Target, a flavodoxin domain-containing protein: MSVLVTYATCHGSTRSIAERIATRLAECGLRVDLLDVADAAHVERYDAVVAGSAIHNGDWLPDGAEFLHRHALLLATRPLWLFSVGMAPAGRGRRGRWFAAHTRVPHAVDADAELLNMRDLHSFAGVLEPAHITPRIRPFMWLFGGRFGDFRNWPEVDAWADGIGEALAAERVPQRPHPGRAAS
Starting binder, a 67-residue minibinder: SELLRYIIRILSKALPEMSMDSVFELYDIFTKYVKFLDGQGLLSESDRKAVKEFKFKMRDRVRELIQ

In silico complex, binder last:
Amino acid sequence: MSVLVTYATCHGSTRSIAERIATRLAECGLRVDLLDVADAAHVERYDAVVAGSAIHNGDWLPDGAEFLHRHALLLATRPLWLFSVGMAPAGRGRRGRWFAAHTRVPHAVDADAELLNMRDLHSFAGVLEPAHITPRIRPFMWLFGGRFGDFRNWPEVDAWADGIGEALAAERVPQRPHPGRAAS
Amino acid sequence: SELLRYIIRILSKALPEMSMDSVFELYDIFTKYVKFLDGQGLLSESDRKAVKEFKFKMRDRVRELIQ
Repeated sequence: MSVLVTYATCHGSTRSIAERIATRLAECGLRVDLLDVADAAHVERYDAVVAGSAIHNGDWLPDGAEFLHRHALLLATRPLWLFSVGMAPAGRGRRGRWFAAHTRVPHAVDADAELLNMRDLHSFAGVLEPAHITPRIRPFMWLFGGRFGDFRNWPEVDAWADGIGEALAAERVPQRPHPGRAAS
Repeated sequence: SELLRYIIRILSKALPEMSMDSVFELYDIFTKYVKFLDGQGLLSESDRKAVKEFKFKMRDRVRELIQ
């Protein structure tokens, strides 16, 4: 079973998350290609797709949005997982989880959502740098647990990727009779 | 609207003969047209249902072609 892991990134934290997901899926025994969306021209060659993008102004990057739209009909025929990487919610703990749970679905995803039938859409925290924050919102940033730095939650990334690997393994096993050739 | 449902009916009859590239182009053009109508407040709930059903027909045609 072959899996495409593809991403749209501006500053590299989305790439690093995509790399970690690809590594975990490969450790599950899947054949994984990791490609920037600009290089992911042949989606039809993959049995499943994991696609993600950095979030700017509440939405995916233009290249990520174009990837979803251009390939929407093919993606609709495949198991699909989507992820977003944002600076907010950058906090950890209860506050971060609450904010992430109430973040709107990116427009790029929502535009084709009824067709795509995605299995999950997950939001990860990325890296937050001072250059990304205007002075007017700085006081509100600390109210939401905001700090500059690296907020990537690798156990969360690993757990999400492992869940994908388990779901794909279950799809490869015939429902019928056991003689399992499952794990050896 | 009556015009949108008529267009969908015509396109549905043509769909079985379309190549994959033509279906991709149709999806792009059709979704842009629907988005324009939505922005003008011109989509009823029955229109939205018909649009959704037609998108799935296009997906099914692509599935057919990749076999």

The site on the target is mostly helical. Its core is a greasy patch made by L73, L74, A76 and L115, with A72 beside it. Around that patch sit polar and charged residues: E44, H69, R70, H71, T77, D112 and E114 in helices, and R78 in a loop.

The binder meets this surface with its second and third helices. On helix 2, F24 rests on L73 and L74. Y27 covers H69, A72, L73 and L115 and hydrogen-bonds to D112, while D28 hydrogen-bonds to H69. On helix 3, K55 forms a salt bridge with E114, K52 lies against the same glutamate, and F56 sits on L115. M58, R59, V62 and I66 line the leucine-rich patch. Structures and binding effects alike are computed, by scoring interfaces that a model generated; nothing here is measured.

## Round 1: R59V + I66T

If R59V and I66T were made together, binding of this binder to the target would probably be improved. Both mutations are on helix 3. R59 lies against A76 and L115; V59 keeps those contacts and adds L73. I66 rests on L74, whereas T66 makes only slight contact with E44, L74 and R78. Nearby, R63 now reaches T77. A likely reason is that a small, uncharged side chain suits the greasy surface at 59 better than arginine does, though the pair is not separated. Both mutations are carried forward.

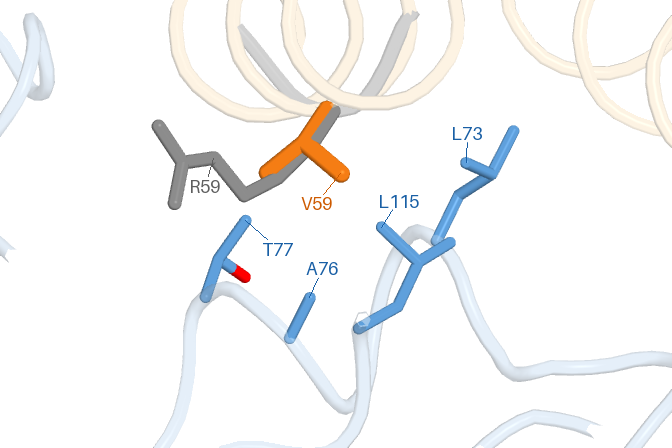
R59V in close-up, with the old side chain in gray, the new one in orange and target residues L73, A76, T77 and L115 in blue. In every panel, a dashed line is a polar contact in that particular model; the discussion ignores those that don't recur across predictions.

## Round 2: Y27F + V59I

For the Y27F + V59I variant, predicted affinity for the target falls far below that of the working design. Y27, on helix 2, touches H69, A72, L73 and L115 and hydrogen-bonds to D112. V59, on helix 3, sits on L73, A76 and L115. The model finds no reliable placement for the variant, so its new contacts cannot be read. Phenylalanine lacks tyrosine's hydroxyl and so cannot keep the hydrogen bond to D112, which may contribute; the share owed to V59I is unknown. The working design stays as it was.

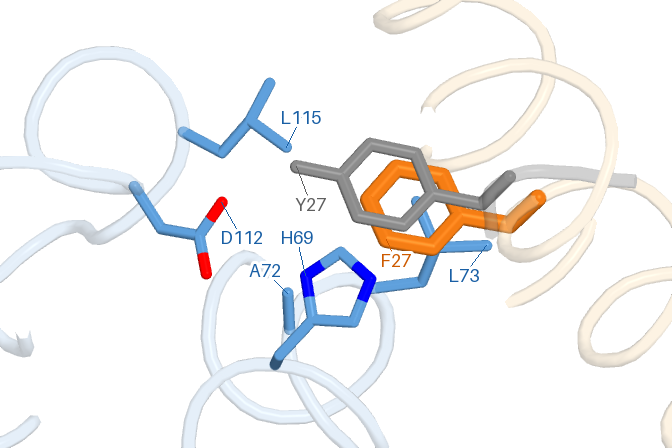
Y27F in close-up, with target residues H69, A72, L73, D112 and L115.

## Round 3: K55E + F56L

K55E + F56L: predicted binding deteriorates severely versus the working design. In helix 3, K55 pairs its positive charge with E114 and also touches L115. E55 has only faint contact with L73 and L115. Next to it, F56 rests on L115, but L56 has no lasting contact with the target. K52 picks up a salt bridge with E114, which evidently does not make up the loss. Placing a negative charge near E114 is the probable problem, with the lost aromatic ring a possible second one. Neither mutation is kept.

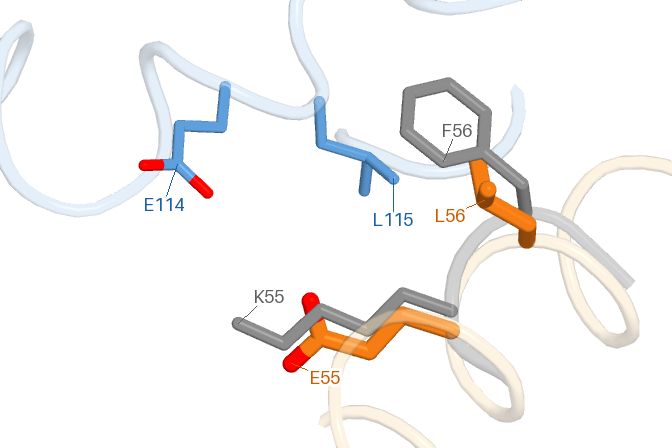
K55E and F56L in close-up, with target residues E114 and L115.

## Round 4: E2R + F56W

The computed verdict on the E2R + F56W variant is an improved binder. Residue 2, on helix 1, has no lasting contact with the target as either glutamate or arginine. At 56, on helix 3, phenylalanine touches L115, and tryptophan touches both L115 and A76. The larger aromatic surface of tryptophan plausibly helps on this greasy patch, but the two mutations are not tested apart, so E2R may also matter. Both join the working design.

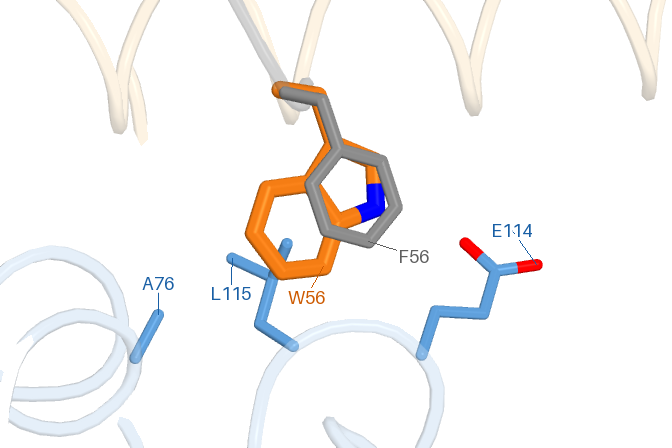
F56W in close-up, with target residues A76, E114 and L115.

## Round 5: V23A + Y27K

The V23A + Y27K variant is predicted to lose affinity for the target. On helix 2, residue 23 only grazes L73, before and after. K27 replaces tyrosine's hydrogen bond to D112 with a salt bridge, and its side chain hydrogen-bonds to H69, including that residue's backbone. It still touches L73 but gives up A72 and L115. F24 gains L74, while V59 loses L115. Lysine matches the charge of D112, yet it has no aromatic ring to cover the greasy neighbors, which probably costs more. The working design is unchanged.

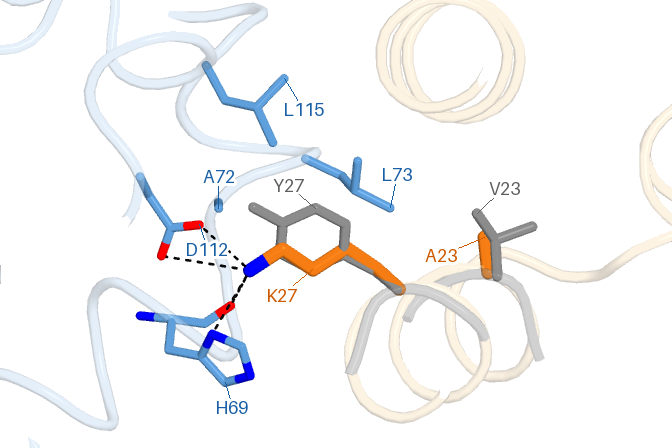
Y27K and V23A in close-up, with target residues H69, A72, L73, D112 and L115.

## Round 6: V59F + R63F

If V59F and R63F were made, binding would probably be badly compromised. Both positions are on helix 3: V59 sits on L73, A76 and L115, and R63 lies against T77. With two phenylalanines the model gives no trustworthy pose, so there are no new contacts to compare. One inference is that the space at 59 is too tight for a large ring, but R63F could be equally responsible. Neither mutation is carried forward.

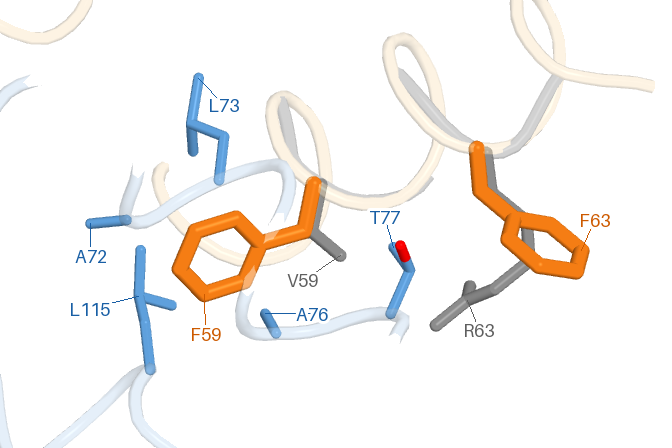
V59F and R63F in close-up, with target residues A72, L73, A76, T77 and L115.

## Round 7: M20W + D28Y

For the M20W + D28Y variant, predicted affinity relative to the working design falls steeply. Both residues are on helix 2. M20 touches E44, and W20 does the same. D28 hydrogen-bonds to H69; Y28 still lies against H69 but without the hydrogen bond. Swapping a small acidic side chain for a bulky neutral one beside a histidine may be what hurts, though M20W cannot be cleared. The working design keeps M20 and D28.

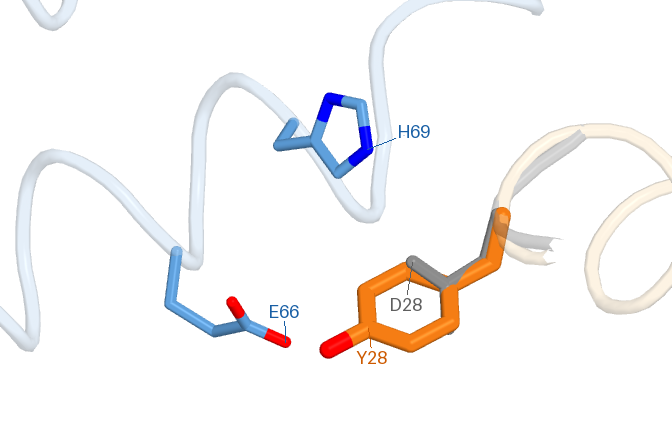
D28Y in close-up, with target residues E66 and H69.

## Round 8: F24E + V59R

F24E + V59R: predicted binding deteriorates versus the working design. On helix 2, F24 rests on L73, while E24 has only slight contact with R70 and L73. On helix 3, R59 holds on to A76 and L115 but loses L73. W56 also loses both of its contacts, A76 and L115. The likely reason is that two charged side chains now face a mostly greasy surface. The working design retains F24 and V59.

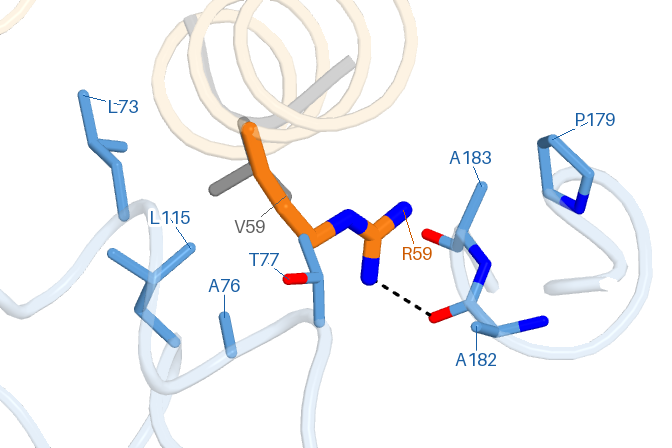
V59R in close-up, with target residues including L73, A76, T77 and L115.

## Round 9: K52Q + K55R

The predicted verdict on the K52Q + K55R variant is a severely impaired binder. Both positions are on helix 3, near E114. K52 touches that residue lightly; the side chain of Q52 lies against it and hydrogen-bonds to its backbone. K55 has a salt bridge with E114, whereas R55 contacts E114 and L115 without one. F24 gains L74. Losing the salt bridge may matter, although arginine carries the same charge as lysine and the contacts hardly account for so large a drop. Both lysines stay.

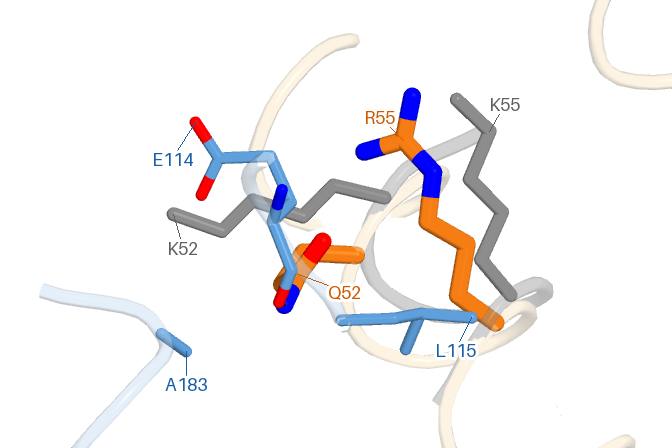
K55R and K52Q in close-up, with target residues E114, L115 and A183.

## Round 10: V62Y + R63Q

The V62Y + R63Q variant is expected to lose a great deal of affinity for the target. On helix 3, residue 62 touches L73 and L74 as valine and as tyrosine alike. Residue 63 touches T77 as arginine and as glutamine. The contacts therefore do not explain the result. Tyrosine is much bulkier than valine, and glutamine lacks arginine's charge, but nothing here shows which change matters. The working design remains in place.

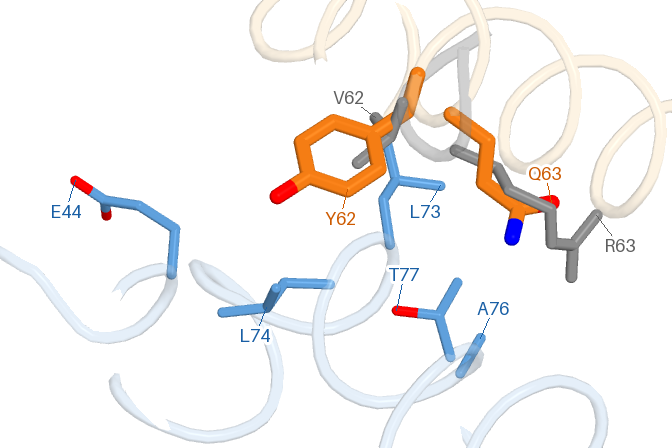
V62Y and R63Q in close-up, with target residues E44, L73, L74, A76 and T77.

## Round 11: L11S + F24Y

If L11S and F24Y were made, binding would probably be improved. L11, on helix 1, has no lasting contact with the target, and neither does S11. On helix 2, residue 24 rests on L73 both as phenylalanine and as tyrosine. Tyrosine keeps the aromatic ring and adds a polar group, but the listed contacts do not show where the gain comes from, and either mutation could supply it. Both are carried forward.

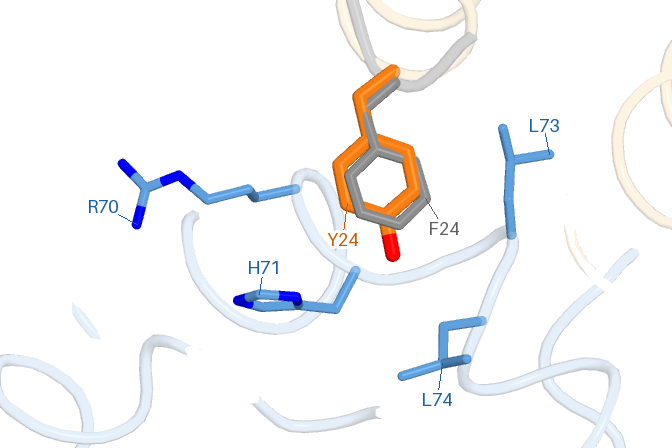
F24Y in close-up, with target residues R70, H71, L73 and L74.

## Round 12: V59R + T66I

For the V59R + T66I variant, predicted affinity falls far below that of the working design. This pair restores the starting residues at both helix 3 positions. R59 keeps A76 and L115 but loses L73. I66 gains firmer contact, with L74 and T77, than T66 has with E44, L74 and R78. Elsewhere, M20 lets go of E44, and W56 loses A76 and L115. The extra contact at 66 does not rescue the design, and arginine's charge on the greasy patch is a probable cost. V59 and T66 stay.

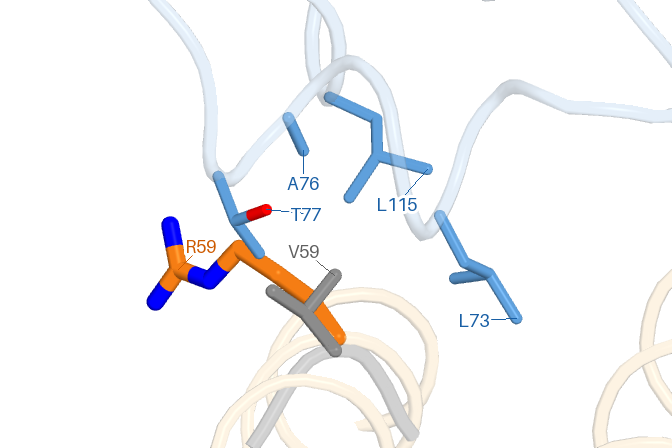
V59R in close-up, with target residues L73, A76, T77 and L115.

## Round 13: Y24L + Y27M

Y24L + Y27M: predicted binding deteriorates drastically versus the working design. Both mutations are on helix 2. Y24 rests on L73; Y27 covers H69, A72, L73 and L115 and hydrogen-bonds to D112. The variant has no dependable modelled pose, so its contacts are unknown. Both replacements are greasy but lack an aromatic ring and a hydroxyl, and methionine cannot replace the hydrogen bond to D112 with its side chain. The two effects cannot be divided. Both tyrosines are retained.

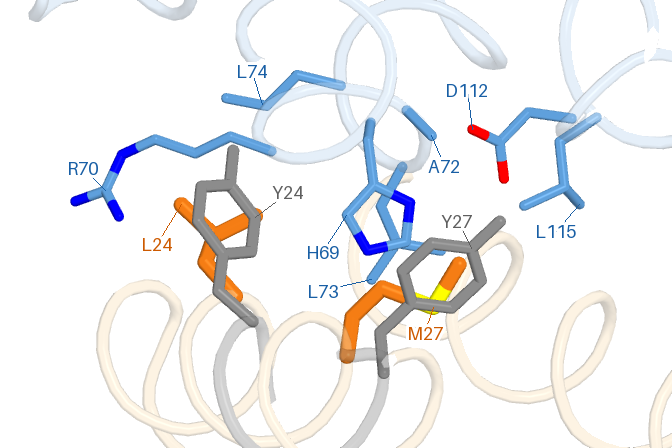
Y27M and Y24L in close-up, with target residues including H69, A72, L73, D112 and L115.

## Round 14: Y24T + V59R

The computed verdict on the Y24T + V59R variant is a much impaired binder. On helix 2, Y24 sits on L73, while T24 only brushes R70. On helix 3, R59 again touches A76 and L115 but not L73. T66 gains L74, yet M20 loses E44 and W56 loses A76 and L115. A small polar side chain at 24 and a charged one at 59 both leave L73 less covered, a plausible reason for the drop. Neither mutation is adopted.

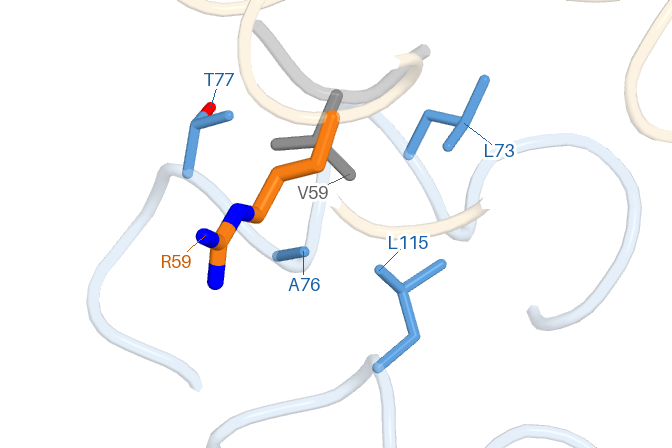
V59R in close-up, with target residues L73, A76, T77 and L115.

## Round 15: V23T + W56F

The V23T + W56F variant is predicted to keep roughly the affinity of the working design. On helix 2, residue 23 makes the same slight contact with L73 as valine or threonine. On helix 3, W56 touches A76 and L115, while F56 touches only L115. T31 also loses its contact and hydrogen bond with H69. These losses would suggest a weaker binder, so the contacts do not explain the level result; V23T may offset them. With no clear gain, the working design stands.

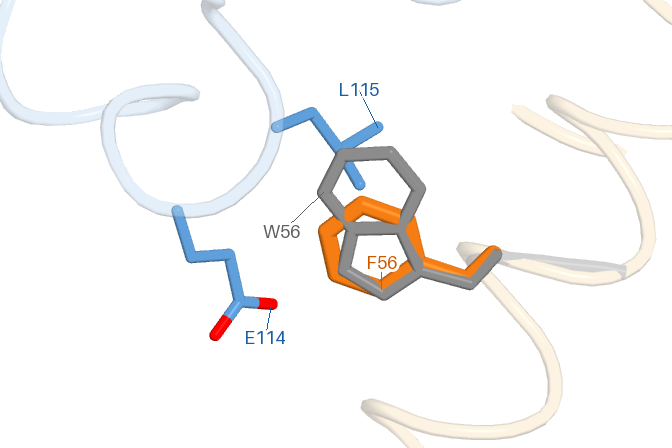
W56F in close-up, with target residues E114 and L115.

## The final design and what the site wants

The best design overall is the one from round 11. It carries E2R, L11S, F24Y, F56W, R59V and I66T, and is predicted to bind far better than the starting binder.

Final binder: SRLLRYIIRISSKALPEMSMDSVYELYDIFTKYVKFLDGQGLLSESDRKAVKEFKWKMVDRVRELTQ

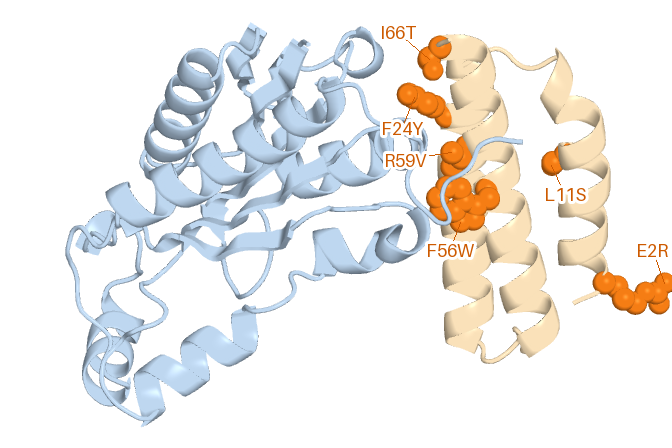
The whole final complex, with the target in pale blue, the binder in pale orange and the side chains that differ from the start as orange spheres.

The predictions favor a binder that covers the greasy patch closely and places polar groups only where the target can answer them. Position 27 wants tyrosine: its ring spans H69, A72, L73 and L115 while it hydrogen-bonds to D112, and phenylalanine, lysine and methionine all appear in weaker variants. Position 24 favors an aromatic side chain over L73; glutamate, leucine and threonine fare worse, always alongside another mutation.

Position 59 favors valine against L73, A76 and L115. Arginine there belongs to three weaker pairs, and isoleucine and phenylalanine to one each. Position 56 suits a large aromatic, with tryptophan and phenylalanine close to interchangeable in the last comparison. Position 55 favors lysine facing E114; glutamate and arginine both come with large predicted losses.

Other lessons are more tentative, since each rests on paired changes. Aspartate at 28, facing H69, and valine at 62, against L73 and L74, look worth keeping. So does arginine at 63, near T77. Threonine at 66 is favored only together with V59. What to avoid is charge over the leucines, a negative charge near E114, and extra bulk where a small side chain already fits.